The target is dTDP-4-dehydrorhamnose 3,5-epimerase.

Target sequence: MIDGVVLKVLTVHADDRGLLMEVIRDDEPVFKSVKQTTFTIALPGVIKAFHWHKRQWDVWFFSSGMAQVVLYDLREGSPTSGRTEVFYMGERRPAVLAIPPGVAHGYRVLGSAPATLLYHTTEHYDPADPDEERIAFDDPRIGFDWRTKNG

Starting minibinder: GELSLEELDRREREAEEAVVERLDDREDRVIQQVARQYQALMEAAEEAGGEDAEAQLADLRRQQERVNAFIRAFYSASRKAELDMVRAWFAARR

All structures and binding outcomes described here were computed rather than measured.

## Variant 1: Phe70→Trp

For Phe70→Trp, predicted binding to the target held steady. On the binder's second helix, Phe70 had rested against the target's Ile24, Phe61, Val96 and Leu118. Tryptophan kept these hydrophobic partners except Ile24, so a larger ring seemed to offer nothing extra. The starting design remained the running best.

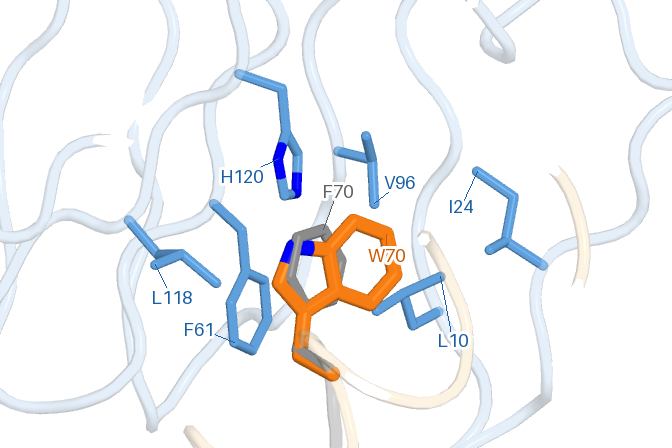
Phe70→Trp, with the old side chain in gray, the new one in orange, and target residues including Ile24, Phe61, Val96 and Leu118 in blue. These views use one predicted model apiece and draw its polar contacts as dashes; the text goes by what most predictions agree on, which may be fewer bonds.

## Variant 2: Phe74→Met

Phe74→Met left the binder about as potent as the running best in the predictions, and was not kept. The flexible methionine, on helix 2, still reached target Ile24, Val34 and His120 but lost Phe31 and Val59. Binder Leu41 also parted from target Ile41. Apparently these contacts could be spared.

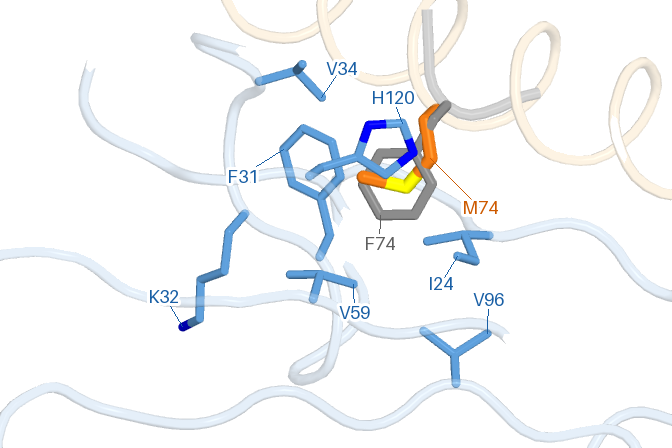
Phe74→Met among target Ile24, Phe31, Val34, Val59 and His120.

## Variant 3: Arg26→Gln

The Arg26→Gln swap enhanced predicted affinity and gave a new running best. On helix 1, arginine had hydrogen-bonded to the backbone of target Val34 and Lys35 and lain against Lys35. Glutamine kept only the bond to the Lys35 backbone, and binder Leu41 eased away from target Ile41. Since contacts were only lost, the gain may have come from removing a positive charge beside a lysine.

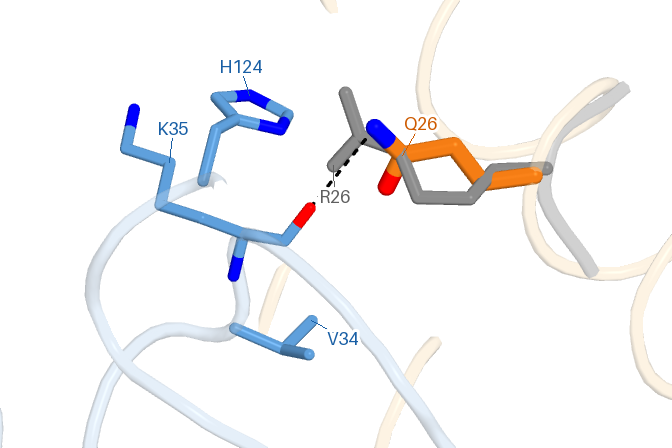
Arg26→Gln beside target Val34, Lys35 and His124.

## Variant 4: Leu41→Val

In silico, the Leu41→Val variant's affinity declined relative to the running best, so leucine stayed. This helix 1 residue had only grazed target Ile41, and the variant could not be placed reliably, so the contacts did not explain the loss. Valine's poorer fit to helical backbones is one possibility.

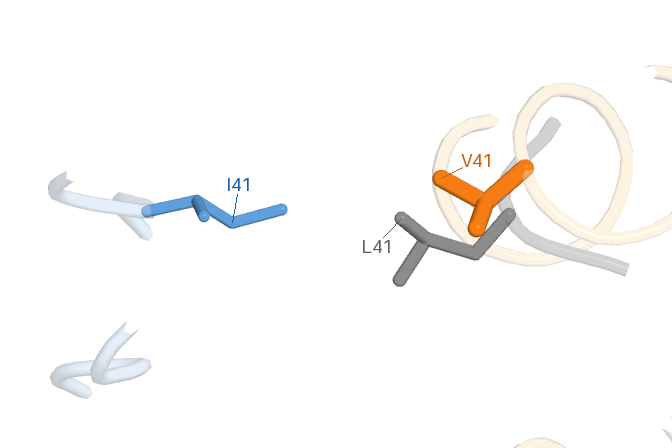
Leu41→Val near target Ile41.

## Variant 5: Ile71→Tyr

With Ile71→Tyr, the prediction was greatly weakened binding, and the swap was dropped. Ile71, on helix 2, had made a hydrophobic contact with Leu118 on a target strand. No dependable bound structure emerged for tyrosine, but its long, polar-tipped ring may have been too much for that space.

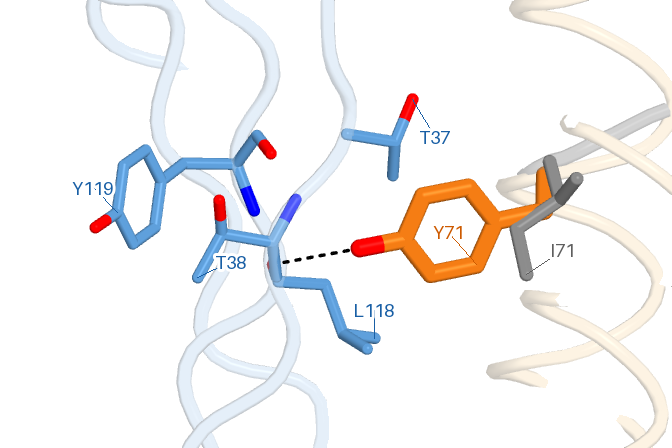
Ile71→Tyr with target Thr37, Thr38, Leu118 and Tyr119.

## Variant 6: Phe74→Val

For Phe74→Val, computed binding was level with the running best, which kept Phe74. Of the ring's target partners, valine retained just Val34 and His120, while binder Ser78 gained a hydrogen bond to the Val34 backbone. Together with the methionine result, this suggested that position 74 accepted hydrophobic side chains of quite different sizes.

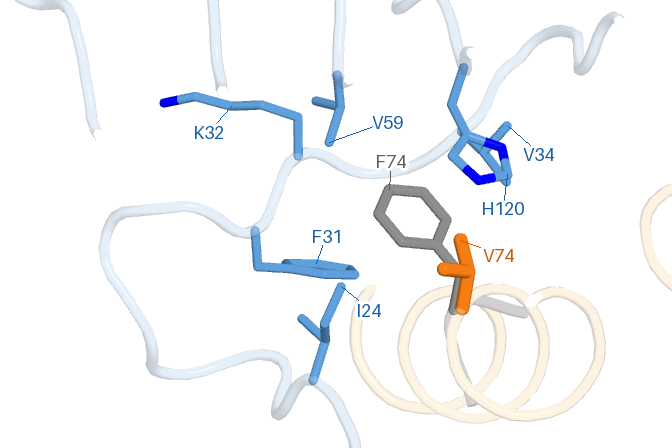
Phe74→Val among target Ile24, Phe31, Val34, Val59 and His120.

## Variant 7: Ala45→Val

Ala45→Val was predicted to leave the binder about equally potent, and was not carried forward. Neither side chain at this helix 1 position touched the target consistently. Binder Leu41 regained its contact with target Ile41, to no evident benefit.

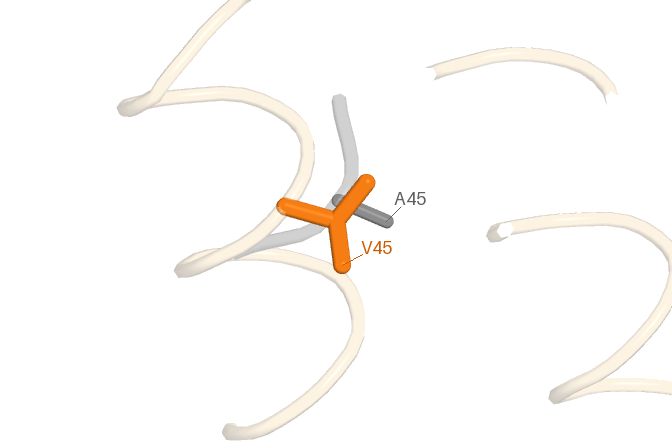
Ala45→Val, with no target residue near enough to be drawn.

## Variant 8: Gln37→Leu

The Gln37→Leu swap reduced modelled affinity and was set aside. From helix 1, glutamine had both leaned on target Phe39 and hydrogen-bonded to its backbone. The variant's binding geometry was uncertain, but a leucine side chain cannot form that bond, which may account for the decline.

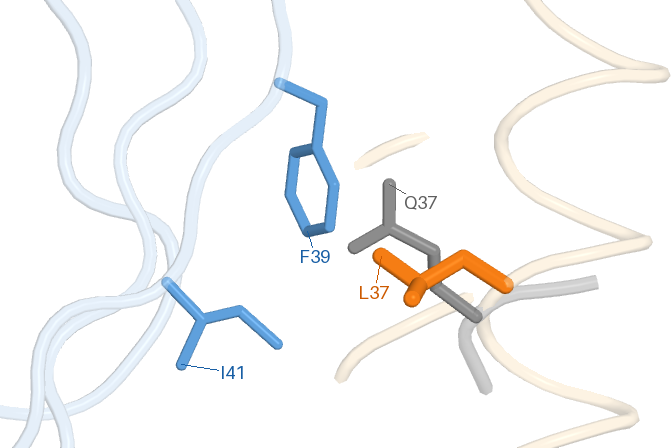
Gln37→Leu beside target Phe39 and Ile41.

## Variant 9: Tyr75→Phe

In silico, the affinity of Tyr75→Phe fell below that of the running best. Tyr75, on helix 2, had sat against target Val34 and hydrogen-bonded to target Thr37. Phenylalanine lacks only the hydroxyl, which pointed to that bond as important, although no trustworthy model of the complex was available to check.

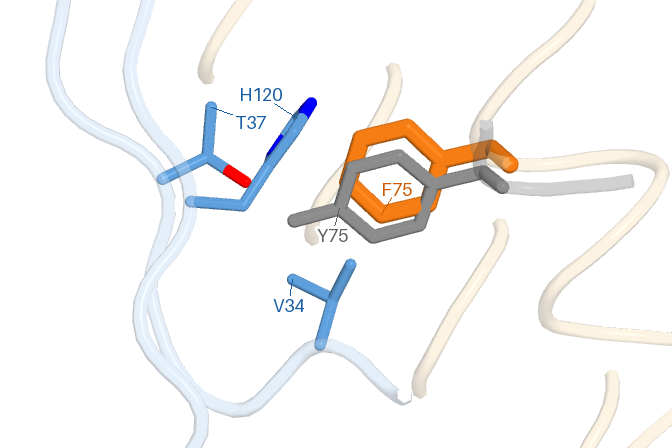
Tyr75→Phe near target Val34, Thr37 and His120.

## Variant 10: Tyr75→Leu

With Tyr75→Leu, the computed verdict was weaker binding than the running best. Leucine offered neither a ring for target Val34 nor a hydroxyl for target Thr37, and its placement remained unclear. Both swaps at this position suggested that hydrophobic bulk alone was insufficient, and Tyr75 stayed.

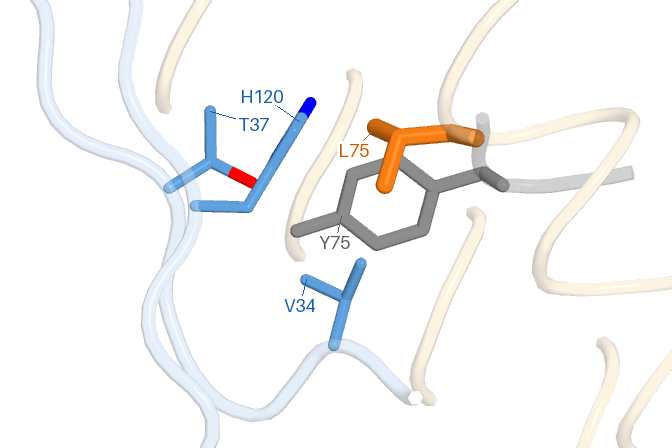
Tyr75→Leu near target Val34, Thr37 and His120.

## Variant 11: Phe70→Ala

For Phe70→Ala, predicted binding was far higher, and the swap joined Gln26 in the running best. Alanine kept the ring's contacts with target Val23 and Phe61 but gave up Val96, Leu118 and His120. Elsewhere, binder Gln33 gained a hydrogen bond to the backbone of target Phe39, binder Arg66 met target Glu91, and binder Phe74 traded target Phe31 for Val23.

A bulky ring, whether phenylalanine or tryptophan, may have kept the helices from settling against the target. A side chain can touch many residues and still be a burden to the interface as a whole.

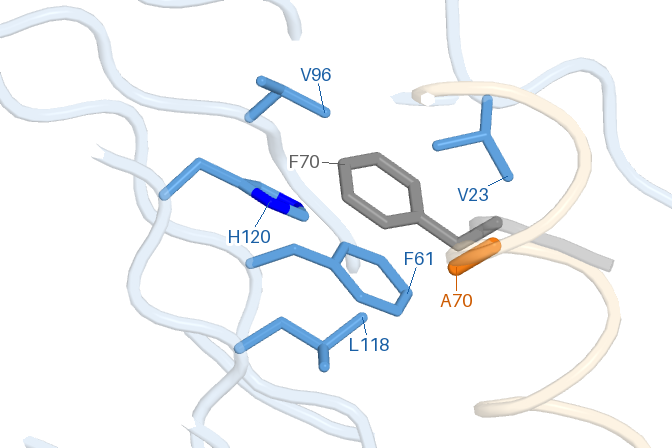
Phe70→Ala with target Val23, Phe61, Val96, Leu118 and His120.

## Variant 12: Asp84→Arg

Asp84→Arg rendered the binder more potent in the predictions and entered the running best. Aspartate on helix 2 had placed a negative charge near Asp26 in a target loop. Arginine formed a salt bridge with that residue, while binder Lys80 lost its own bridge to it. Replacing repulsion with attraction probably outweighed that loss.

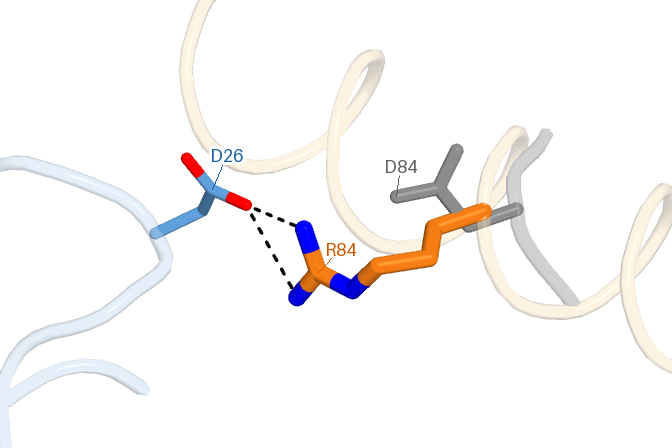
Asp84→Arg beside target Asp26.

## Variant 13: Ala81→Asn

The Ala81→Asn swap was neutral for predicted affinity, so alanine was retained. Both residues touched target Phe31 from helix 2, and the added amide found no hydrogen-bonding partner on the target.

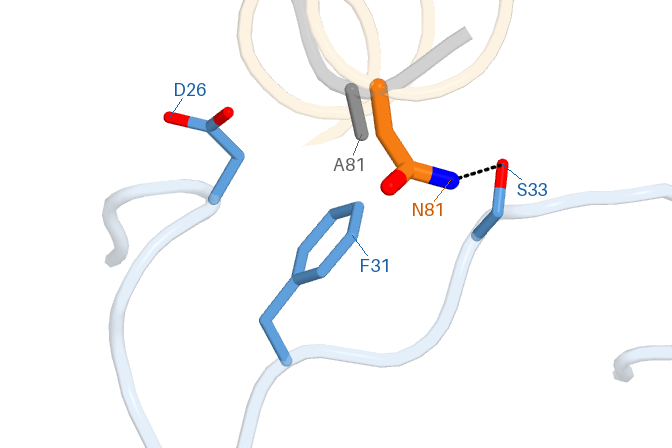
Ala81→Asn near target Asp26, Phe31 and Ser33.

## Variant 14: Glu82→Asp

In silico, the Glu82→Asp variant's affinity improved, making it the running best. Both acids hydrogen-bonded from helix 2 to Ser33 in a target loop, so the contacts did not explain the gain. The shorter side chain may have sacrificed less flexibility to make the same bond.

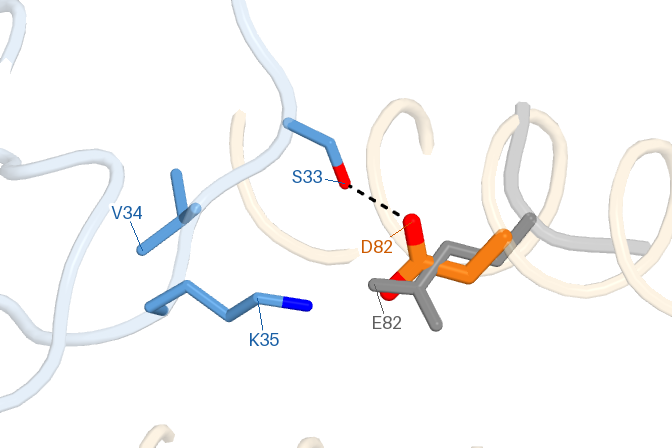
Glu82→Asp beside target Ser33, Val34 and Lys35.

## Variant 15: Ala77→Lys

With Ala77→Lys, binding was predicted to weaken sharply, and the swap was discarded. The small alanine on helix 2 had nestled against target loop residues Arg25, Asp26 and Phe31. No bound arrangement could be assigned with confidence, but lysine probably lacked room, whatever attraction Asp26 might have offered.

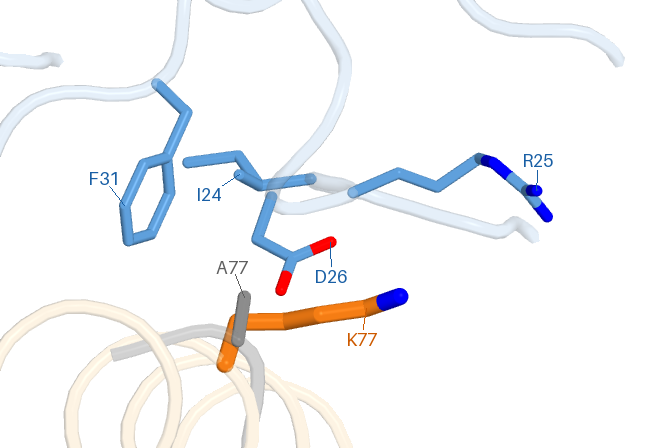
Ala77→Lys among target Ile24, Arg25, Asp26 and Phe31.

## Variant 16: Ala70→Phe

For Ala70→Phe, modelled binding was lower than for the running best, so alanine stayed. The restored ring reached target Ile24, Phe61, Val96, Leu118 and His120. Binder Phe74 shifted from target Val23 back to Phe31, and target Glu91 lost both its contact with binder Arg66 and its proximity to the like-charged binder Asp59. This partial reversal of the earlier changes supported the idea that bulk at position 70 disturbed the wider fit.

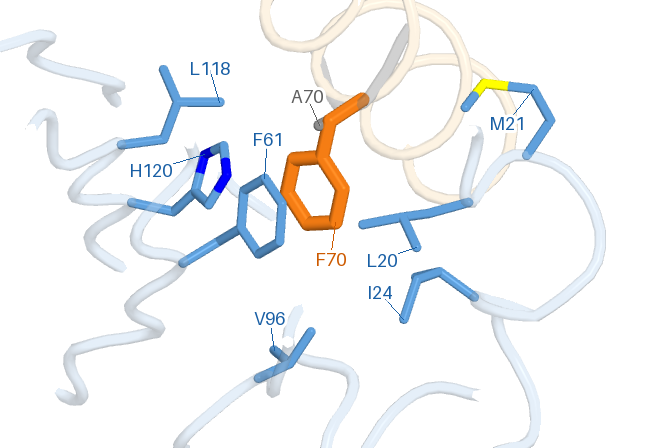
Ala70→Phe with target Ile24, Phe61, Val96, Leu118 and His120.

## The resulting design

The best design overall was variant 14, carrying Arg26→Gln, Phe70→Ala, Glu82→Asp and Asp84→Arg. Its predicted binding was far better than that of the start, and its interface was modelled with confidence.

Final sequence: GELSLEELDRREREAEEAVVERLDDQEDRVIQQVARQYQALMEAAEEAGGEDAEAQLADLRRQQERVNAAIRAFYSASRKADLRMVRAWFAARR

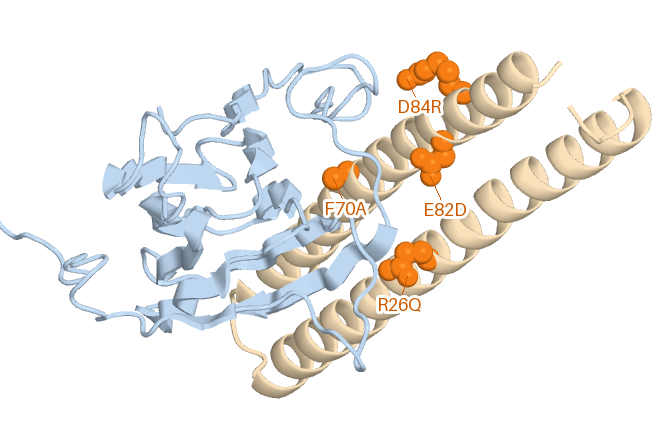
The whole final complex, with the target in pale blue, the binder in pale orange and side chains that differ from the start as orange spheres.

## What this target wants from a binder

The predictions favored a hydrophobic face on helix 2 with carefully placed bulk. Alanine suited position 70, against target Val23 and Phe61, and position 77, against target Arg25, Asp26 and Phe31. Isoleucine at 71 suited target Leu118, while position 74 accepted phenylalanine, methionine or valine.

Around that face, they favored polar groups: Tyr75 bonding to target Thr37, Asp82 to target Ser33, and Arg84 pairing with target Asp26. On helix 1, Val34, Gln37 and Tyr38 covered target Phe39. Glutamine was preferred to leucine at 37 and to arginine at 26, and leucine to valine at 41, although neither 26 nor 41 made a steady contact in the final model.

The predictions argued against large rings at 70, tyrosine at 71, lysine at 77, losing the hydroxyl at 75, and a negative charge at 84.